# Reshaping a Minibinder Against an ADF-H Domain Protein

The target is an ADF-H domain-containing protein from Mesangiospermae, the flowering-plant group.

Target sequence: MANSASGLAVNDECKFKFQELKTRRGFRFIVFKIDDKAMEIKVERLGQTAEGYEDFAATLPADECRYAVYDLDFVTDENCQKSKIFFFSLVHG

Starting binder sequence: MIKILRKESRDMILKIDGKEITVNDTLYIVEIDGKKYIVEVFDVKVGKVSLTMFHIEEDVENNAGYSGDDEFIKELAIHVLKKYVN

Backbone model:
């Protein structure tokens, strides 16, 4: 067994795609899914830079958990333009 | 284990893709496994679905040398933090 993790493995694609988003802003968002059978996090979807928040939200399942990173451009009440990478957690209580 | 060192919360309006969205903005300072983080959490409701957005930064003393594996450790910590705030 080449892989060992403290209960949850991370597919190498997750790290590579996240680094690409973080350093080059090459994607608008990345959706991750936990494969419960394999106990592994893997990439489910790569958001193109032309996609927006509504495109991202429309792809999320109603009754399943997902994680995502999103390169979000937003304007605050003080009219400040900001760009931050957010982590999304979709959990239905 | 997450230790909450500071928590401030307020409602604010963000403009995203030309639309105004009301969010609850919570700023945390937390300690996770001996490391300190600054976490900003936006809670947003879209129809019947509630979304939680996290921005997390490690304490300045520990910001150097991030690896990809450290980023997913932060993901797990955010997941635990969400449990704590509910």
């Amino acid at each position: 067994m080449a892989n060992s993790a403290s209960g949850l493995a991370v597919n190498d694609e997750c790290k590579f795609k996240f680094q690409e988003l973080k350093t080059r802003r090459g994607f608008r968002f990345i959706v991750f899914k936990i494969d419960d059978k394999a106990m592994e996090i893997k990439v489910e979807r790569l958001g193109q830079t032309a996609e927006g928040y509504e495109d991202f939200a429309a792809t999320l399942p109603a009754d399943e958990c997902r994680y995502a990173v999103y390169d979000l451009d937003f304007v605050t009440d003080e009219n400040c333009q900001k760009s931050k990478i957010f982590f999304f957690s979709l959990v239905h209580g | 284990m997450i230790k909450i060192l500071r928590k401030e919360s307020r409602d604010m309006i963000l403009k995203i893709d030309g639309k105004e969205i009301t969010v609850n903005d919570t700023l945390y300072i937390v300690e996770i496994d001996g490391k300190k983080y600054i976490v900003e959490v936006f809670d947003v409701k879209v129809g019947k679905v509630s979304l939680t957005m996290f921005h997390i930064e490690e304490d300045v003393e520990n910001n150097a040398g991030y690896s990809g594996d450290d980023e997913f450790i932060k993901e797990l910590a955010i997941h635990v933090l969400k449990k704590y705030v509910n």

Structures and outcomes alike are computed, not measured; each statement about binding is a prediction that rests on how favorable the modeled interface looks.

## 1. Leucine 51 to tyrosine, glutamate 71 to tryptophan

With leucine 51 to tyrosine and glutamate 71 to tryptophan introduced, the predicted affinity of the binder for the target held steady. Leu51, on the binder's fourth strand, had made only loose contact with the target; Tyr51 lay firmly against target Leu60 and Leu90. In a binder loop, Glu71 had rested on target Phe18 and formed a salt bridge with target Lys22, whereas Trp71 merely grazed target Val10 and Phe18. The firmer contact at 51 may have offset the lost charge pair, but the two replacements were not separated. The starting design remained the running best.

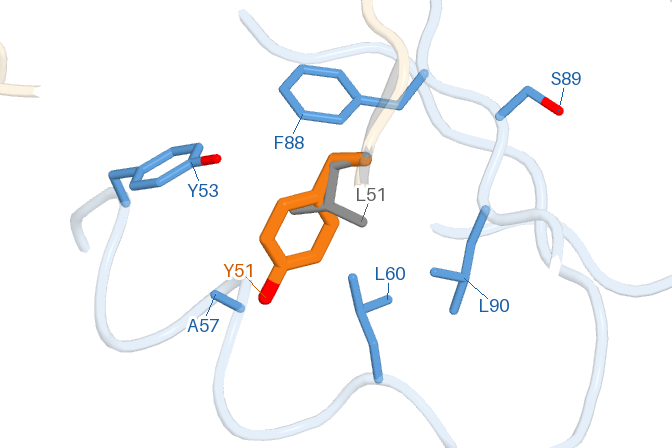
Leucine 51 to tyrosine, with the old side chain in gray, the new one in orange and target residues, including Leu60 and Leu90, in blue. Only one of the repeated predictions is pictured each time, with dashes for its possible hydrogen bonds; a bond that most other predictions lack is treated as absent in the text.

## 2. Phenylalanine 54 to isoleucine, serine 67 to proline, leucine 76 to valine

Binding to the target was assessed for the mutant carrying phenylalanine 54 to isoleucine, serine 67 to proline and leucine 76 to valine, and it was predicted to bind about as strongly as the running best. Phe54, on strand four, had paired backbone to backbone with target Phe87 and also covered that residue with its ring. Ile54 kept the pairing but lost the side-chain contact. Ser67 had only brushed target Gln19, and Pro67 did not reach the target; position 76 had no lasting contact with either residue. The surviving backbone pairing may have helped to hold the strand in place. The running best was unchanged.

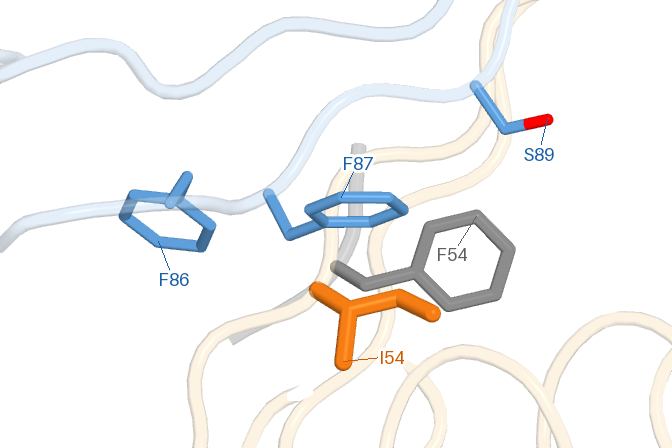
Phenylalanine 54 to isoleucine, drawn with target Phe86, Phe87 and Ser89.

## 3. Leucine 14 to tryptophan, histidine 79 to tyrosine

The mutant with leucine 14 to tryptophan and histidine 79 to tyrosine was predicted to bind the target worse than the running best. Leu14, on the first strand, had nestled against target Phe74 and Thr76; Trp14 touched target Phe74 and Phe86 instead. His79, in a loop, had lightly met target Tyr67, a contact Tyr79 did not keep. The whole binder shifted in the model: its Asp70 gained a salt bridge with target Lys22, while its Phe42 came away from target Phe74. Tryptophan's bulk may have been hard to fit where leucine had sat, though the second replacement clouds that reading. The starting design stayed in place.

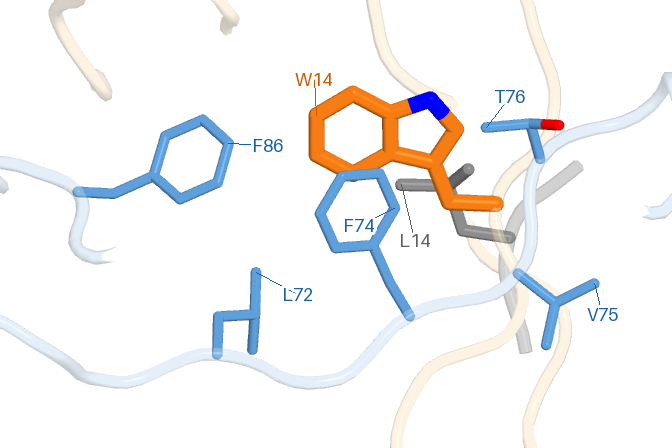
Leucine 14 to tryptophan, drawn with target Phe74, Thr76 and Phe86 among the neighboring residues.

## 4. Histidine 55 to tyrosine

Following histidine 55 to tyrosine, this binder was predicted to bind the target more tightly. His55, on strand four, had lain against target Lys84 and Phe86, and its side chain had hydrogen-bonded to the backbone of target Ile85. Tyr55 kept both packing contacts but gave up that hydrogen bond. Elsewhere, the binder's Ile73 gained contact with target Phe32 and Val69, and its Leu76 with target Tyr67. The larger aromatic ring may suit the nonpolar face of Phe86 well enough to outweigh the lost bond. As the only replacement, it earned the credit, and this mutant became the running best.

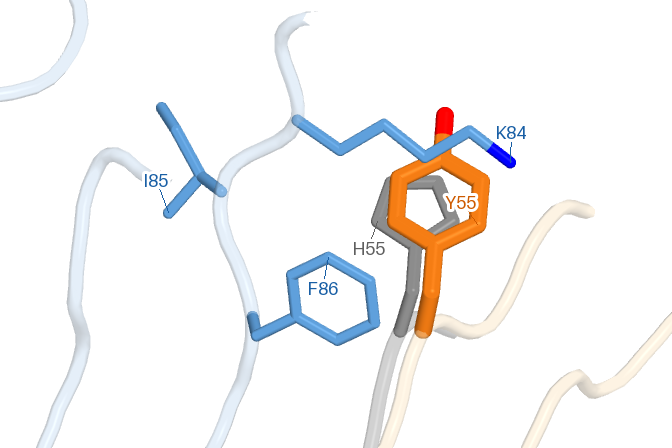
Histidine 55 to tyrosine, drawn with target Lys84, Ile85 and Phe86.

## 5. Phenylalanine 54 to histidine

With phenylalanine 54 to histidine introduced, the predicted affinity of the binder for the target fell. On strand four, His54 preserved both features of Phe54: the backbone pairing with target Phe87 and the side-chain contact with the same residue. The differences lay elsewhere. The binder's Arg10 lost its salt bridge with target Asp77, its Phe42 lost target Phe74, and its Val80 lost target Phe87. The missing charge pair may have contributed, but the contacts at position 54 itself do not explain the decline. The Tyr55 mutant remained the running best.

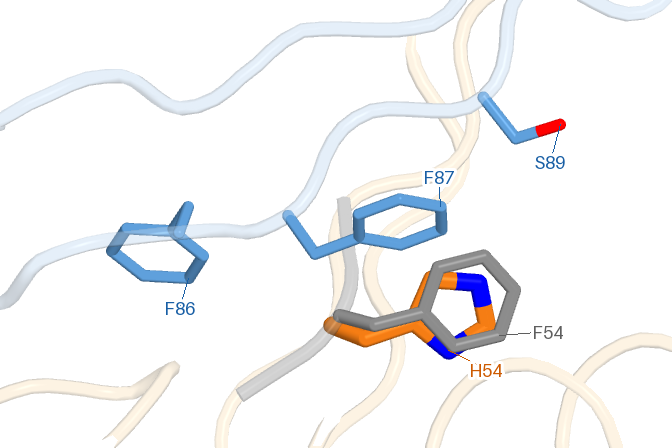
Phenylalanine 54 to histidine, drawn with target Phe86, Phe87 and Ser89.

## 6. Phenylalanine 72 to tryptophan, alanine 77 to glutamine

Binding to the target was assessed for the mutant carrying phenylalanine 72 to tryptophan and alanine 77 to glutamine; the prediction was binding as strong as that of the running best. Both positions lie in loops. Phe72 had sat among target Val10, Cys14, Lys15 and Phe32, and Trp72 kept all four while adding Ile41. Residue 77 rested on target Phe87 before and after. The binder's Ser50 gained backbone pairing with target Val91, but its Ile73 lost target Phe32 and Val69. The wider reach of tryptophan may have been balanced by that loss. The running best was retained.

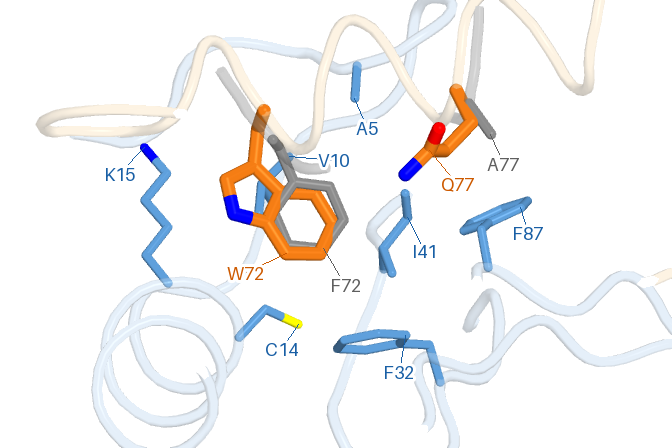
Phenylalanine 72 to tryptophan and alanine 77 to glutamine, drawn with target Val10, Cys14, Lys15, Phe32, Ile41 and Phe87 among the nearby residues.

## 7. Lysine 15 to isoleucine, isoleucine 73 to valine

The mutant with lysine 15 to isoleucine and isoleucine 73 to valine was predicted to bind the target about equally well. On strand one, both Lys15 and Ile15 paired through the backbone with target Val75 and covered its side chain. In the loop, Ile73 had touched target Phe18, Phe32 and Val69; Val73 kept Phe18 and Val69 but exchanged Phe32 for Phe87. Valine is shorter than isoleucine but equally nonpolar, which may be why the greasy contact largely survived. The running best did not change.

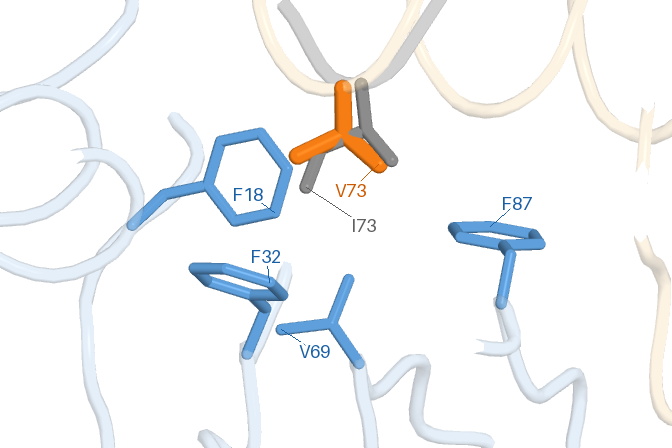
Isoleucine 73 to valine, drawn with target Phe18, Phe32, Val69 and Phe87.

## 8. Leucine 51 to alanine, phenylalanine 54 to histidine

Following leucine 51 to alanine and phenylalanine 54 to histidine, this binder was predicted to bind the target more tightly. Leu51 had contacted target Leu60 and Leu90; Ala51 kept only Leu90. His54 again matched Phe54 in its pairing and packing with target Phe87. Nearby, the binder's Val46 gained target Phe56, Leu60 and Phe88, although Lys15, Glu40 and Phe42 each lost a contact. Histidine 54 alone had been predicted to weaken this same running best, so alanine 51 made the difference in its presence, perhaps because the smaller side chain left room for Val46. Alanine 51 was not tried alone. The double mutant became the running best.

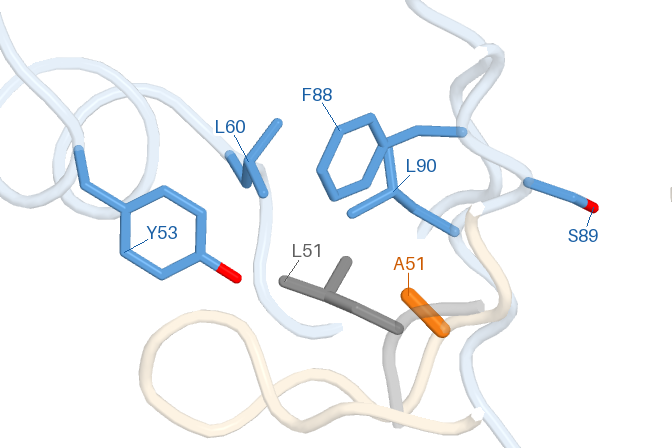
Leucine 51 to alanine, drawn with target Tyr53, Leu60, Phe88, Ser89 and Leu90.

## 9. Lysine 19 to glutamate, valine 46 to asparagine, tyrosine 84 to glutamine

With lysine 19 to glutamate, valine 46 to asparagine and tyrosine 84 to glutamine introduced, the predicted affinity of the binder for the target fell sharply, and the model no longer placed the binder reliably. Lys19, on strand two, had formed a salt bridge with target Glu54. Val46, on strand three, had filled a nonpolar pocket lined by target Tyr53, Phe56, Ala57, Leu60, Phe88 and Leu90. Tyr84, in a loop, had rested on target Ser89. Setting a negative charge near Glu54 and a polar group in the pocket probably hurt, but the shares cannot be divided. The running best stood.

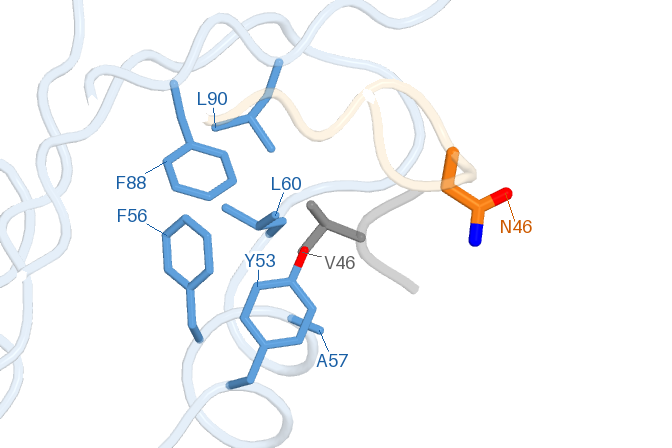
Valine 46 to asparagine, with the mutant laid onto the earlier design's position beside target Tyr53, Phe56, Ala57, Leu60, Phe88 and Leu90.

## 10. Isoleucine 13 to alanine, methionine 53 to alanine, tyrosine 55 to isoleucine

Binding to the target was assessed for the mutant carrying isoleucine 13 to alanine, methionine 53 to alanine and tyrosine 55 to isoleucine, and it was predicted to bind far less strongly than the running best. On strand one, residue 13 kept its backbone hydrogen bonds to target Asp77. On strand four, Met53 had spanned target Leu72, Phe86 and Phe88, while Ala53 reached only Phe88. Ile55 still touched target Lys84 and Phe86. The binder's Glu20 also came near target Asp77, a like charge. The shortened side chain at 53 may account for part of the loss. The running best was kept.

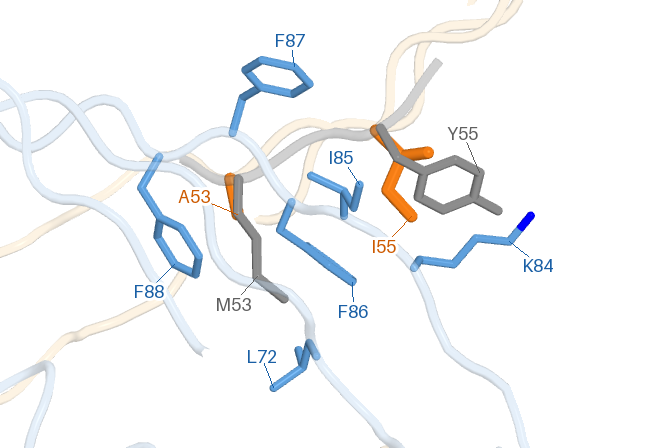
Methionine 53 to alanine and tyrosine 55 to isoleucine, drawn with target Leu72, Lys84, Phe86 and Phe88 among the nearby residues.

## 11. Valine 46 to tyrosine

The mutant with valine 46 to tyrosine was predicted to bind the target much worse than the running best. Val46 had occupied the pocket formed by target Tyr53, Phe56, Ala57, Leu60, Phe88 and Leu90; with Tyr46, the binder had no dependable position in the model. Tyrosine is much larger than valine and carries a polar hydroxyl, so it probably could not be accommodated there. Since nothing else was altered, the predicted loss belongs to this replacement. The running best was unaffected.

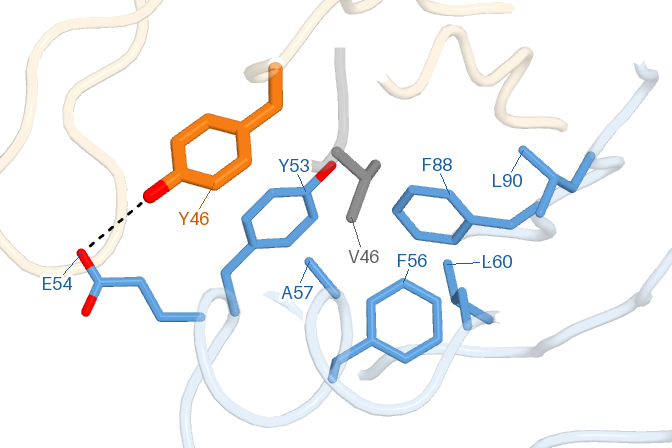
Valine 46 to tyrosine, drawn with target Tyr53, Phe56, Ala57, Leu60, Phe88 and Leu90 among the nearby residues.

## 12. Leucine 81 to histidine

Following leucine 81 to histidine, this binder was predicted to bind the target as tightly as the running best. Leu81, in a loop, had leaned on target Tyr67, and His81 made no lasting contact with the target. That one nonpolar contact probably contributed little. The running best carried on unchanged.

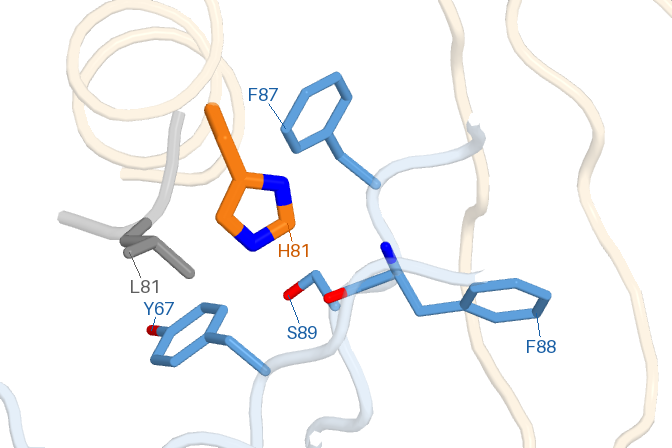
Leucine 81 to histidine, with the old binder laid onto the new position near target Tyr67, Phe87, Phe88 and Ser89.

## 13. Leucine 14 to serine, isoleucine 16 to tyrosine, tyrosine 55 to asparagine

With leucine 14 to serine, isoleucine 16 to tyrosine and tyrosine 55 to asparagine introduced, the predicted affinity of the binder for the target fell steeply, and its placement became unreliable. On strand one, Leu14 had met target Phe74 and Thr76, and Ile16 had met target Tyr53 and Leu72. On strand four, Tyr55 had covered target Lys84 and Phe86. Small, polar serine and asparagine probably gave poor cover to these surfaces, but no single replacement can be blamed. The running best remained.

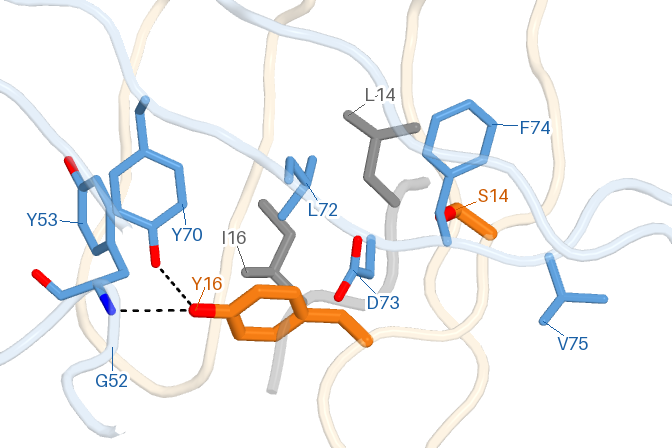
Isoleucine 16 to tyrosine and leucine 14 to serine, drawn with target Tyr53, Leu72 and Phe74 among the nearby residues.

## 14. Leucine 14 to serine, valine 46 to alanine

Binding to the target was assessed for the mutant carrying leucine 14 to serine and valine 46 to alanine; it was predicted to bind far less strongly than the running best. Leu14 had covered target Phe74 and Thr76, while Val46 had filled the pocket around target Phe56, Leu60 and Phe88. The model gave no trustworthy placement for the mutant. Both new side chains are smaller, which probably left nonpolar surface uncovered, though their effects were not separated. The running best was retained.

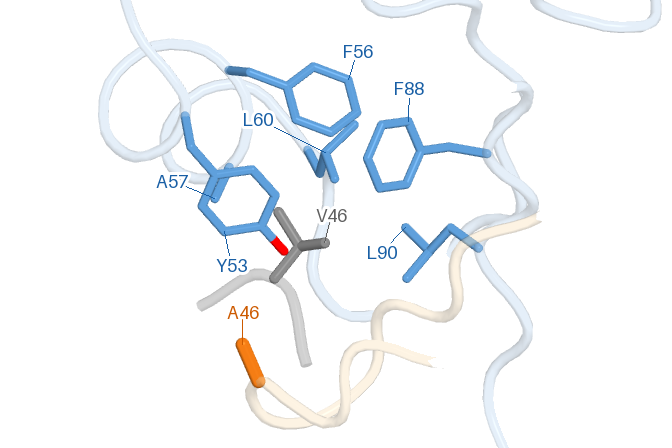
Valine 46 to alanine, drawn with target Tyr53, Phe56, Ala57, Leu60, Phe88 and Leu90.

## 15. Isoleucine 16 to valine, serine 50 to glutamine

The mutant with isoleucine 16 to valine and serine 50 to glutamine was predicted to bind the target about equally well. Val16 kept the contacts of Ile16 with target Tyr53 and Leu72. On strand four, Ser50 had loosely met target Ser89, Leu90 and Val91, and Gln50 only skimmed Val91. Valine is nonpolar and close to isoleucine in size, which probably explains why strand one tolerated it. The running best did not change.

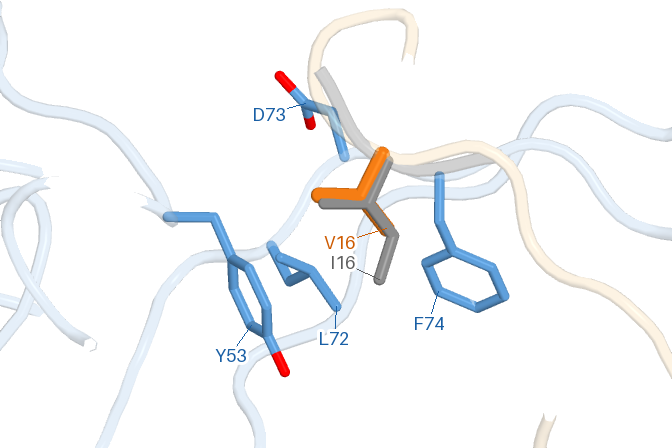
Isoleucine 16 to valine, drawn with target Tyr53, Leu72, Asp73 and Phe74.

## 16. Valine 85 to lysine

Following valine 85 to lysine, this binder was predicted to bind the target as tightly as the running best. Val85, near the end of the chain, had only a faint contact with target Tyr67, and Lys85 had none that lasted. With so little interface at stake, even an added charge probably mattered little. The running best stood.

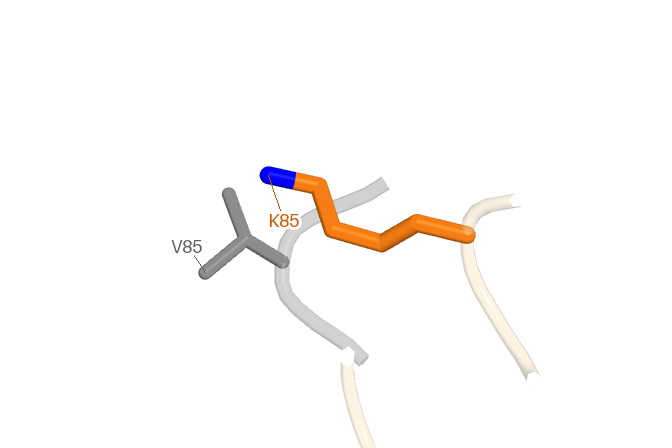
Valine 85 to lysine, with the old binder laid onto the new position and no target residue close enough to be drawn.

## 17. Methionine 53 to tyrosine, histidine 54 to phenylalanine, glutamate 57 to tyrosine

With methionine 53 to tyrosine, histidine 54 to phenylalanine and glutamate 57 to tyrosine introduced, the predicted affinity of the binder for the target dropped greatly, and the model lost a clear placement. All three positions lie on strand four. Met53 had touched target Leu72, Phe86 and Phe88; His54 had paired with and covered target Phe87; Glu57 had formed a salt bridge with target Lys84. Tyrosine 57 could not replace that charge pair, which may have added to the loss, but the effects remain entangled. The running best was kept.

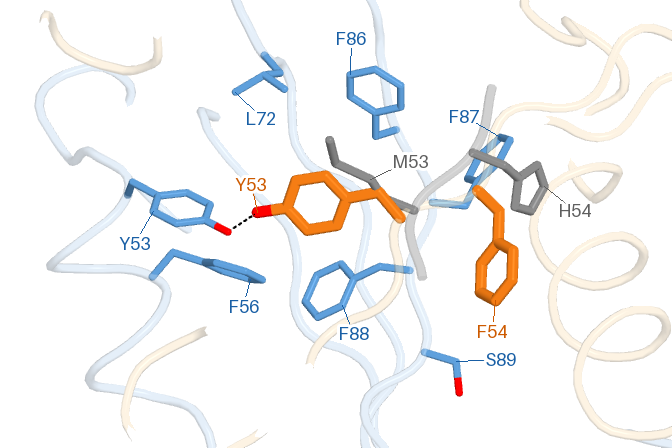
Methionine 53 to tyrosine and histidine 54 to phenylalanine, drawn with target Leu72, Phe86, Phe87 and Phe88 among the nearby residues.

## 18. Leucine 81 to serine

Binding to the target was assessed for the mutant carrying leucine 81 to serine, and it was predicted to bind as strongly as the running best. Leu81 had rested on target Tyr67; Ser81 instead hydrogen-bonded to target Ser6. A polar contact may have made up for the lost nonpolar one, although histidine at this position had also been tolerated without any lasting contact. The running best was unchanged.

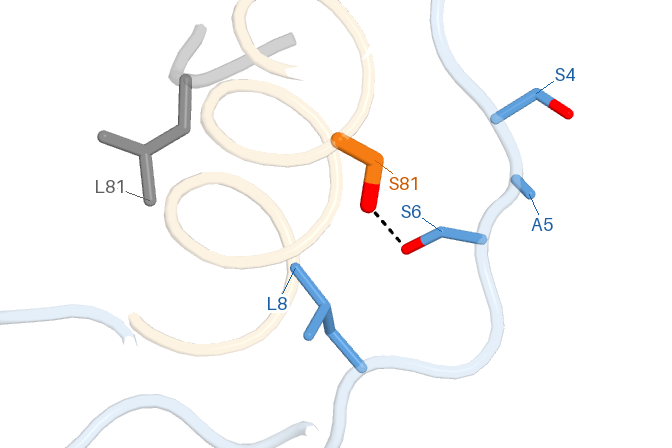
Leucine 81 to serine, with the old binder laid onto the new position near target Ser4, Ala5, Ser6 and Leu8.

## 19. Aspartate 25 to histidine, glycine 68 to alanine, phenylalanine 72 to tryptophan

The mutant with aspartate 25 to histidine, glycine 68 to alanine and phenylalanine 72 to tryptophan was predicted to bind the target better than the running best. Positions 25 and 68 had no lasting target contact before or after. Phe72 had none in this running best either, but Trp72 settled among target Val10, Cys14, Lys15, Phe32 and Ile41. The binder's Ile73 also gained target Val69, and its Ala77 gained target Phe87. Tryptophan's large aromatic surface may have helped to anchor the loop, but the three replacements were not tested apart. This mutant became the running best.

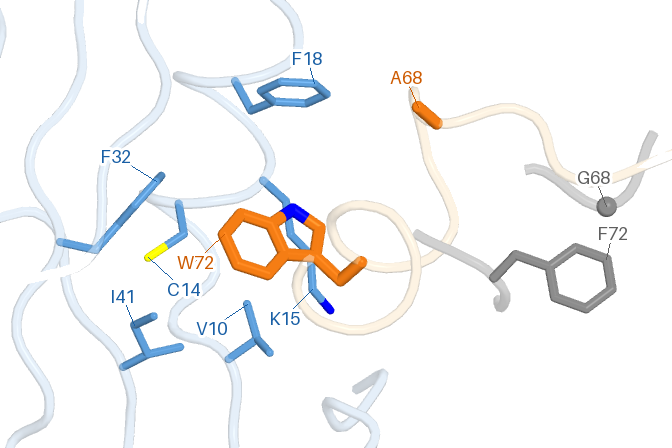
Phenylalanine 72 to tryptophan and glycine 68 to alanine, with the old binder laid onto the new position near target Val10, Cys14, Lys15, Phe32 and Ile41.

## The final design

The last mutant was the overall best, predicted to bind far better than the starting design. It combined histidine 25, alanine 51, histidine 54, tyrosine 55, alanine 68 and tryptophan 72.

Final binder sequence: MIKILRKESRDMILKIDGKEITVNHTLYIVEIDGKKYIVEVFDVKVGKVSATMHYIEEDVENNAGYSADDEWIKELAIHVLKKYVN

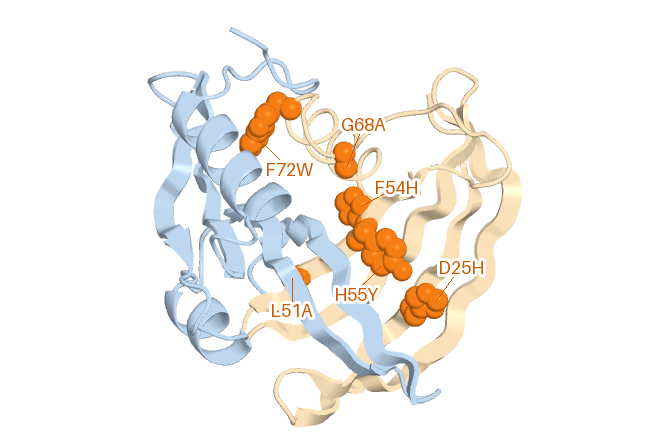
The whole final complex, with the target in pale blue, the binder in pale orange and the side chains that differ from the start as orange spheres.

## What this target wants from a binder

The predictions favor a nonpolar core framed by strand pairing. Binder position 46 needs a compact nonpolar side chain for the pocket around target Phe56, Leu60, Phe88 and Leu90. Valine served; tyrosine alone was predicted to be ruinous, and asparagine and alanine appeared only in failing combinations.

Position 14 favors leucine against target Phe74 and Thr76, since tryptophan and serine occurred only in weaker mutants, always with company. Position 16 accepts isoleucine or valine against target Tyr53 and Leu72. Methionine suits position 53, facing target Leu72, Phe86 and Phe88. At position 55, tyrosine was clearly favored over histidine beside target Lys84 and Phe86.

Positions 51 and 54 are best chosen together: histidine 54 was predicted to help only alongside alanine 51. Tryptophan 72 is promising against target Val10, Phe32 and Ile41, but it made no difference in one combination and accompanied a gain in another.

It seems prudent to keep the backbone pairing with target Val75, Asp77, Phe87 and Ser89, and the charge pairs of Lys19 with target Glu54 and Glu57 with target Lys84, though neither charge pair was tested alone. Positions 81 and 85 tolerate change. The main things to avoid are bulk in the position 46 pocket and, more tentatively, polar or shortened side chains across the nonpolar core.